Editing a nanobody against the UPF0250 protein DEO41_00825

A leucine at the very end of the chain marked the binding site on this target, the UPF0250 protein DEO41_00825 from Betaproteobacteria. In the starting model, the nanobody covered that leucine and a largely nonpolar stretch of strand, helix and loop, and formed salt bridges to lysines. Every structure and binding outcome here came from computation, not from experiment.

Target sequence: MDSPQTQKTEGIEYPISFPIKVIGHSTPQFEEDVLKILRKHAPDVDDHEVTTSMSNNKTYVSLTCTFCAESLSHLETIYAELKASPSVSIVL

Starting nanobody: QVQLQESGGGLVQAGGSLRLSCAASGSIVFAAITTWYRQAPGKQREWVATMGALGDTFYASSVEGRFTLSRDNAKNTVYLQMNSLKPEDTAVYYCNLEYNGRDYWGQGTQVTVSS

The two are predicted to dock like this:
């Protein structure tokens, strides 16, 4: 019986500090919507940076946060929920 | 401080293939965002491709279907496989790894495609 902390994905040992980058259009609710999802699944999320970027003549806003990822399934759940949010265009 | 070492550039005939490598000195590739850019003489730097931390890939329309991003976490290395090369692919190619809000850059590797 392996503990969750020894679960591996291609040579990665969990838990691990994981920076996630989330991109969407500039709206007043973007940051709040993203952080709400992150905190639901990773209440230890602590740092974020908001930056503006351009792609194909459109202005995007990105949010980079760091949290403790406990497993691949934990990451996949967070990515899926973020991708489903109407505030989010891309999760990197 | 994390260092990147690019390799794999060179001279190739049109229709040929090259694989560019970008090796990191630290164990960051598993969660890094990988972006390749290229710059031809006298032109602005052009985005080529991006791979997200969980492996989703995005390509410029000019290279989609011909270029493939991949990585090997055990070797802390990311790759750009370039197939069906054209003279217009001639440029210096730059690897960028973004990890935990920090950007790491290689010095660039020259790719020259002759007709």
């Amino acid at each position: 019986m392996d503990s969750p902390q020894t679960q591996k994905t291609e040579g990665i040992e969990y838990p691990i500090s994981f920076p996630i980058k989330v991109i969407g259009h500039s709206t007043p609710q973007f940051e709040e919507d993203v952080l709400k999802i992150l905190r639901k699944h990773a209440p230890d999320v602590d740092d974020h940076e908001v930056t503006t970027s351009m792609s194909n003549n459109k202005t995007y806003v990105s949010l980079t946060c760091t949290f403790c990822a406990e497993s691949l399934s934990h990451l996949e759940t967070i990515y899926a929920e973020l991708k489903a949010s109407p505030s989010v265009s891309i999760v990197l | 401080q994390v260092q990147l070492q690019e390799s794999g550039g060179g001279l190739v005939q049109a229709g040929g293939s090259l694989r560019l490598s970008c090796a990191a000195s630290g164990s960051i590739v598993f969660a890094a965002i990988t972006t390749w850019y290229r710059q031809a003489p006298g032109k602005q730097r052009e985005w080529v491709a991006t791979m997200g931390a969980l492996g989703d890939t995005f390509y410029a329309s000019s290279v989609e279907g011909r270029f493939t991003l991949s990585r090997d976490n055990a070797k802390n290395t990311v790759y750009l496989q370039m197939n069906s090369l054209k003279p217009e692919d001639t440029a210096v190619y730059y690897c960028n790894l973004e990890y935990n809000g920090r950007d790491y850059w290689g010095q660039g590797t020259q790719v020259t495609v002759s007709s």

Numbering runs sequentially along each chain, with no antibody scheme. All edits were in the nanobody, and each mutant was built on and compared with the baseline, the best design up to that point.

1. Isoleucine 33 to serine changed a CDR1 residue that lay against target Lys21 and the terminal Leu92. Predicted binding was greatly reduced. The mutant had no reliable pose to inspect, but a small polar serine probably could not replace the nonpolar surface that isoleucine offered those side chains.

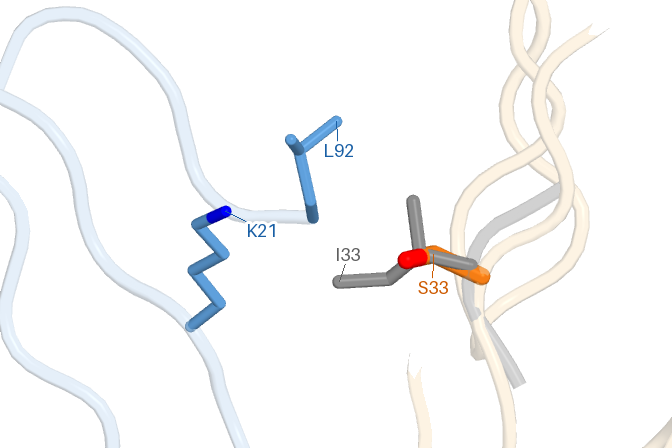
Isoleucine 33 (gray) to serine (orange) is overlaid on the earlier pose, with target Lys21 and Leu92 in blue. These views use one predicted model apiece and draw its polar contacts as dashes; the description keeps to bonds found in a majority of the models.

2. Phenylalanine 30 to tyrosine added a hydroxyl to a CDR1 ring that touched target Ile12 and Ile16. The mutant was expected to be a weaker binder. Its placement was uncertain, though a polar group may have been costly between those isoleucines.

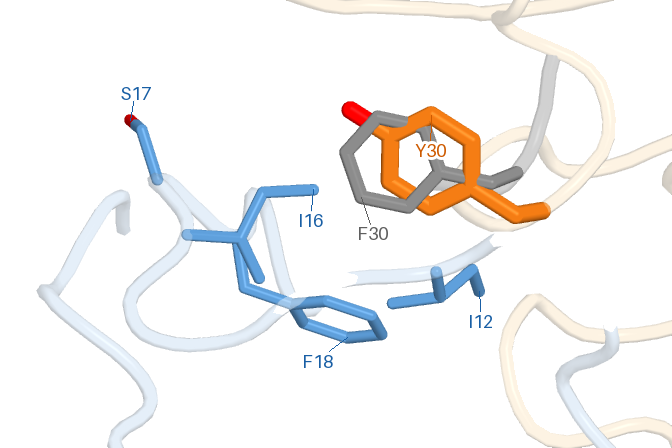
Phenylalanine 30 to tyrosine appears with target Ile12, Ile16, Ser17 and Phe18.

3. Glycine 52 to glutamate in CDR2 came with tyrosine 99 to valine in CDR3. The glycine had grazed target Leu92, and the tyrosine had rested on target Pro19. The predicted effect was strongly negative, and no dependable pose emerged. The long charged side chain, the loss of the ring, or both could have been responsible.

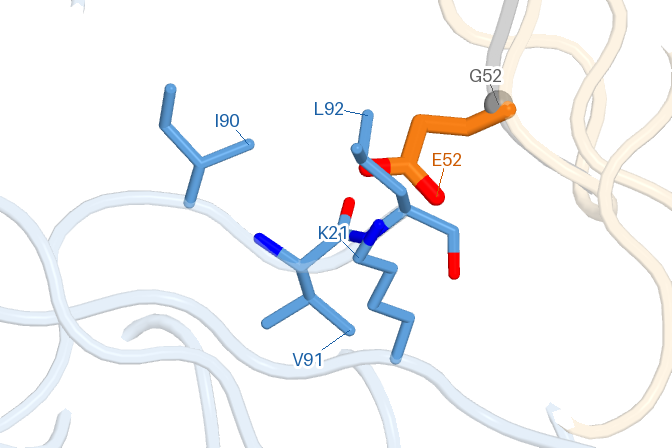
Glycine 52 to glutamate is overlaid on the earlier pose near target Lys21, Ile90, Val91 and Leu92.

4. Glycine 52 to aspartate altered the same spot beside target Leu92, this time alone. Predicted binding was essentially unchanged, and the baseline stayed. Asp52 pressed against Leu92, and binder Ala53 formed a backbone-to-backbone hydrogen bond with that leucine. Binder Asp56 gained a salt bridge to target Lys8 and binder Asn73 reached target Gly11, but binder Phe58 lost Leu92. That loss, with the cost of partly burying a charge, may have offset the gains.

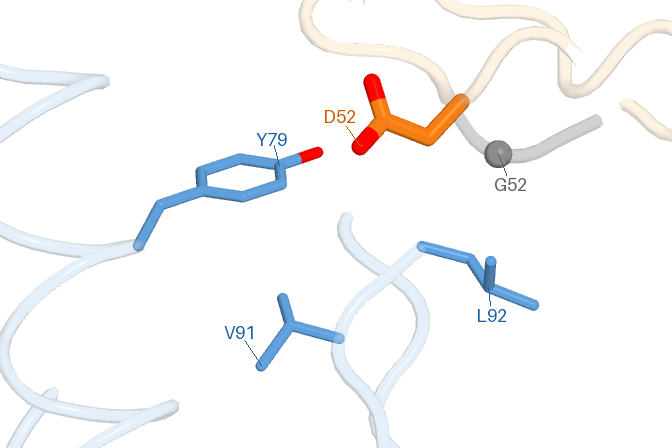
Glycine 52 to aspartate is shown with target Tyr79, Val91 and Leu92.

5. Isoleucine 33 to leucine was paired with leucine 54 to valine. Ile33 had contacted target Lys21 and Leu92, while Leu54 in CDR2 had met Leu75 and Tyr79 on a target helix. Together they were predicted to destabilize the complex severely. No convincing pose remained, which suggested that shape or reach mattered at one or both positions, beyond hydrophobicity alone.

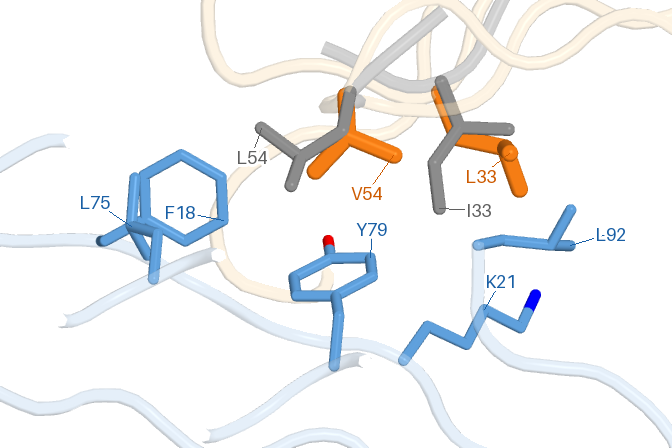
Leucine 54 to valine and isoleucine 33 to leucine are overlaid on the earlier pose with target Phe18, Lys21, Leu75, Tyr79 and Leu92.

6. Glycine 52 to alanine, beside target Leu92, accompanied asparagine 100 to glutamine in CDR3. The asparagine had touched target Pro19 and hydrogen-bonded to target Thr66. Predicted binding improved, and both edits entered the baseline. Ala52 sat against Leu92, while Gln100 kept Pro19 but lacked the Thr66 bond. The added methyl plausibly filled a small gap, although neither edit was tested alone.

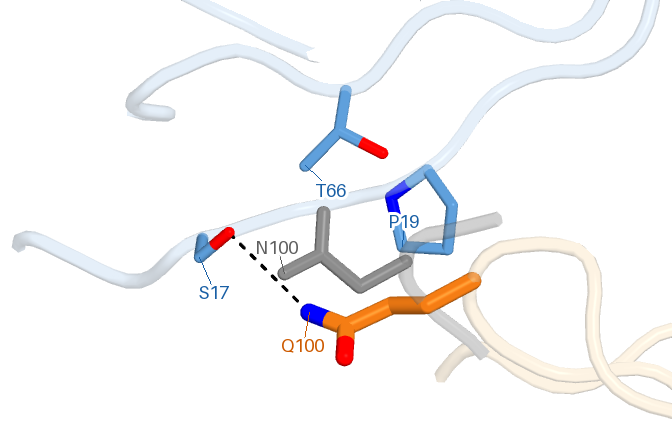
Asparagine 100 to glutamine appears with target Ser17, Pro19 and Thr66.

7. Phenylalanine 30 to arginine replaced a ring then nestled among target Ile12, Ile16 and Phe18. The edit was predicted to be deleterious. Arg30 only brushed target Glu10, and the pose shifted: binder Ala31 lost target Phe18, and binder Tyr99 and Gln100 lost target Pro19. A charged side chain apparently suited this greasy patch poorly.

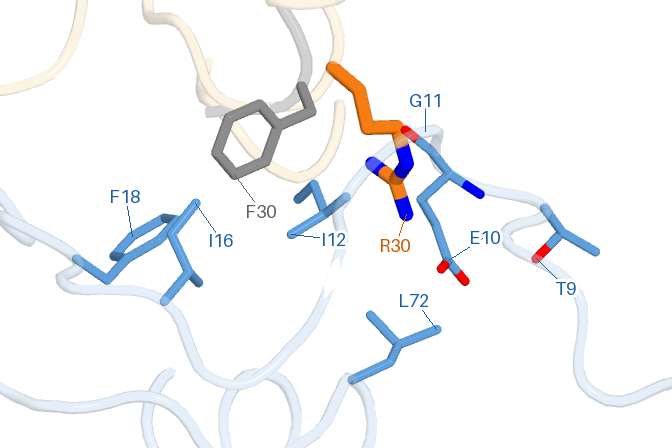
Phenylalanine 30 to arginine is shown with target residues including Glu10, Ile12, Ile16 and Phe18.

8. Aspartate 56 to leucine in CDR2 was combined with glycine 101 to serine in CDR3. The aspartate had formed a salt bridge with target Lys83 and both touched and hydrogen-bonded to target Tyr79; the glycine had skimmed target Thr64. This mutant was expected to be a much weaker binder. Leu56 scarcely reached Lys83, while Ser101 hydrogen-bonded to target Glu49. Losing the aspartate's polar contacts was a plausible cause, but the serine may have contributed.

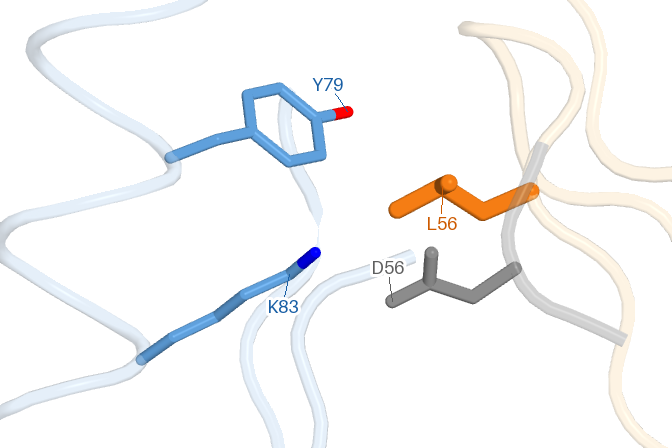
Aspartate 56 to leucine appears beside target Tyr79 and Lys83.

9. Alanine 52 to phenylalanine and glutamine 100 to histidine replaced residues resting on target Leu92 and Pro19, respectively. Predicted binding was sharply reduced. The nanobody adopted a different pose, with Phe52 against target Ile23, Tyr60 and Ile90, and His100 without a consistent partner. The phenyl ring may have been too bulky for the original arrangement, though the two effects could not be separated.

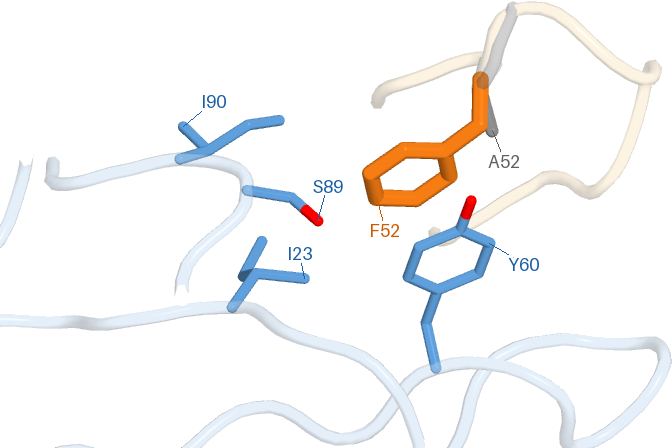
Alanine 52 to phenylalanine is shown near target Ile23, Tyr60, Ser89 and Ile90, with the old binder overlaid on the new pose.

10. Phenylalanine 58 to tyrosine modified a CDR2 ring lying on target Ile90. The predicted effect was negative. Tyr58 kept Ile90, added target Leu92 and hydrogen-bonded to the backbone of target Val91, so the contacts did not explain the result.

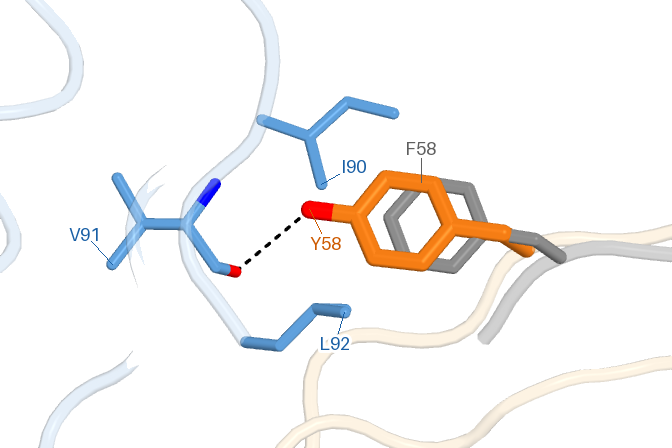
Phenylalanine 58 to tyrosine appears with target Ile90, Val91 and Leu92.

11. Glycine 101 to leucine put a side chain where there had been only a glancing contact with target Thr64. It was predicted to stabilize the complex and was carried forward. Leu101 settled on target Pro19, and the pose shifted. Binder Phe30 left target Ile16 and Phe18 for Glu10 and Leu72, while binder Ala31 traded target Phe18 for Ile12. Covering the nonpolar proline ring probably helped, as may the repositioning of CDR1.

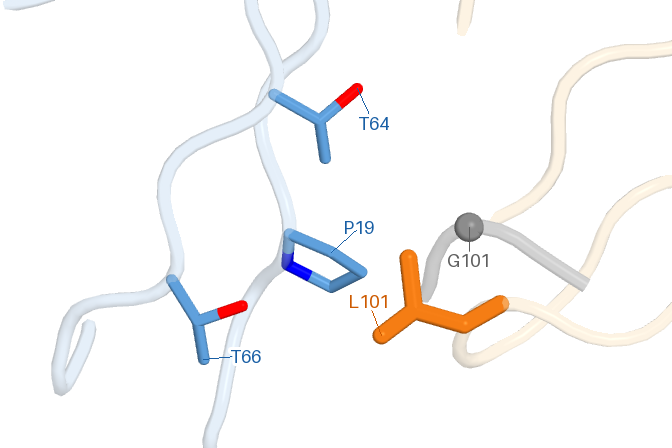
Glycine 101 to leucine is shown with target Pro19, Thr64 and Thr66.

12. Alanine 31 to leucine enlarged a CDR1 residue that touched target Ile12. The mutant was expected to be a stronger binder and became the baseline. Leu31 retained Ile12 and also reached target Phe18 and Leu75, likely filling a hydrophobic space between loop, strand and helix that a methyl could not span.

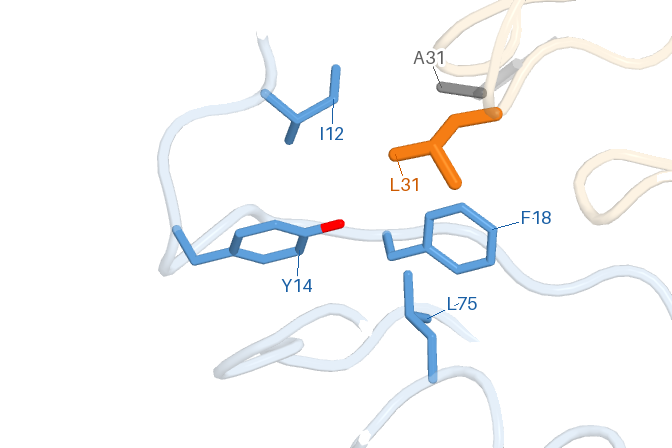
Alanine 31 to leucine appears among target Ile12, Tyr14, Phe18 and Leu75.

13. Alanine 53 to serine changed a CDR2 residue in light contact with target Phe18, Tyr79 and Leu92. The edit was predicted to be neutral and was not kept. Ser53 made the same faint contacts, so its hydroxyl seemed to be tolerated without finding a useful partner.

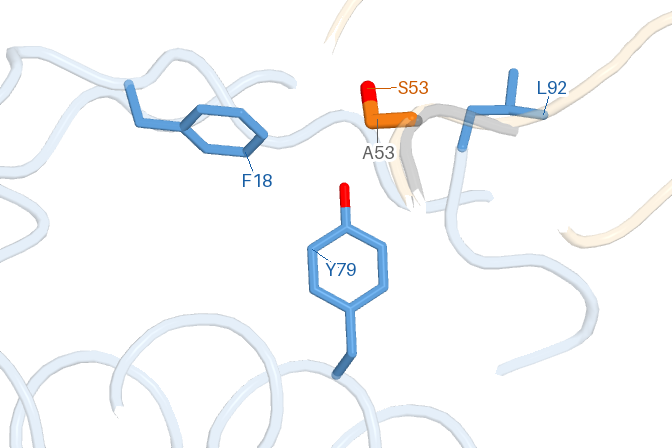
Alanine 53 to serine is shown with target Phe18, Tyr79 and Leu92.

14. Phenylalanine 58 to leucine removed a ring that by then touched both target Ile90 and Leu92. Predicted binding was about the same, and the baseline retained phenylalanine. Leu58 held only Ile90, suggesting that a nonpolar contact there was enough without an aromatic ring.

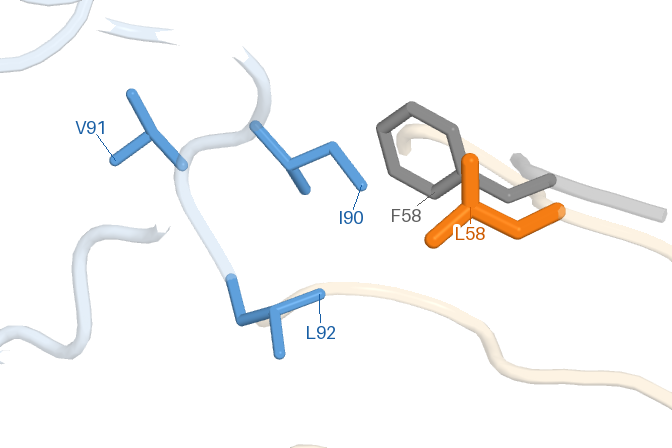
Phenylalanine 58 to leucine appears beside target Ile90, Val91 and Leu92.

15. Leucine 101 to valine shortened the side chain covering target Pro19. The predicted effect was neutral, so leucine stayed. Val101 still covered the proline, and binder Ile33 regained contact with target Lys21. Either aliphatic residue appeared able to do this job.

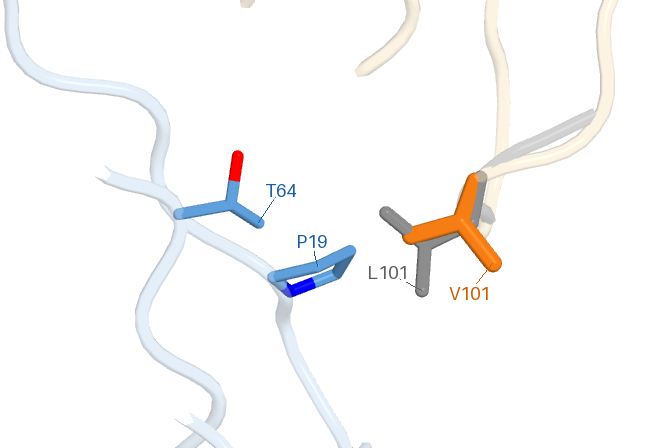
Leucine 101 to valine is shown with target Pro19 and Thr64.

16. Aspartate 56 to proline replaced the salt-bridge partner of target Lys83. The edit was predicted to be highly deleterious, and the nanobody could not be placed with confidence. Proline carries no charge and restricts the backbone, so a lost ion pair, a distorted CDR2 or both could have been the cause.

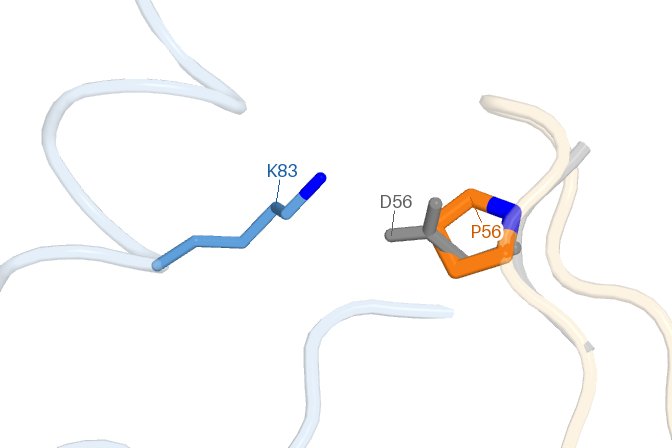
Aspartate 56 to proline is overlaid on the earlier pose beside target Lys83.

17. Phenylalanine 30 to methionine came with alanine 52 to lysine. The ring had leaned on target Glu10 and Leu72, and the alanine on target Leu92. The pair was predicted to destabilize the complex greatly and gave no trustworthy pose. Lysine may have crowded the space beside Leu92, but losing the ring could also have mattered.

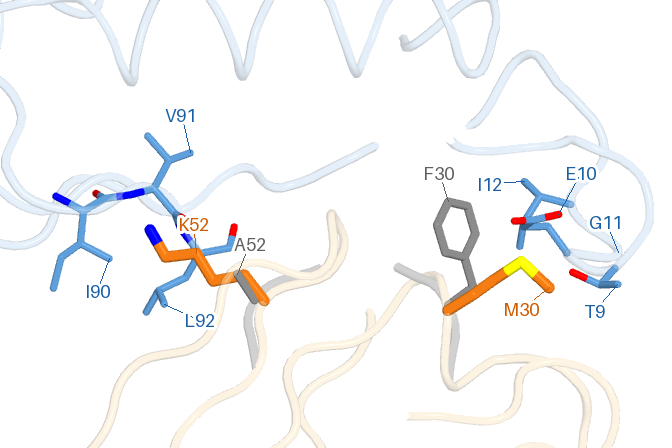
Phenylalanine 30 to methionine and alanine 52 to lysine are overlaid on the earlier pose with target residues including Glu10, Ile12, Ile90 and Leu92.

The best design overall was mutant 12, which carried alanine 31 to leucine, glycine 52 to alanine, asparagine 100 to glutamine and glycine 101 to leucine. It was expected to be a much stronger binder than the starting nanobody, and its interface was modelled with confidence.

Final nanobody: QVQLQESGGGLVQAGGSLRLSCAASGSIVFLAITTWYRQAPGKQREWVATMAALGDTFYASSVEGRFTLSRDNAKNTVYLQMNSLKPEDTAVYYCNLEYQLRDYWGQGTQVTVSS

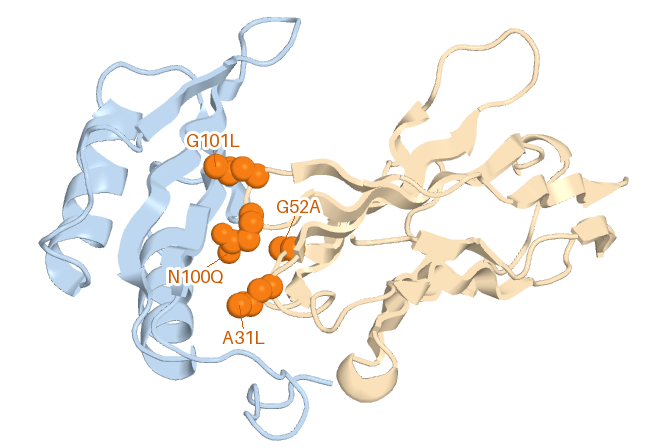
The final complex is shown with the target in pale blue, the binder in pale orange and the side chains that differ from the start as orange spheres.

The predictions favored broad nonpolar coverage of this target, supported by salt bridges. In CDR1, that meant Phe30 against target Glu10 and Leu72, a leucine at 31 reaching target Ile12, Phe18 and Leu75, and Ile33 on target Leu92. In CDR2, it meant a compact residue such as Ala52 beside Leu92, Leu54 on the target helix at Leu75, Glu76 and Tyr79, and phenylalanine or leucine at 58 over target Ile90. In CDR3, leucine or valine at 101 suited target Pro19.

The favored design also paired binder Asp56 with target Lys83 and binder Glu98 with target Lys21, although Glu98 was never edited. Binder Gln100 ended up hydrogen-bonded to the backbone of target Ser17.

The predictions argued against serine at binder position 33, tyrosine or arginine at 30, tyrosine at 58 and proline at 56. They also disfavored glutamate, lysine or phenylalanine at 52, leucine at 56, and leucine at 33 with valine at 54, though that evidence came only from paired edits. Overall, they favored adding well-fitted nonpolar side chains over simply adding hydrogen bonds.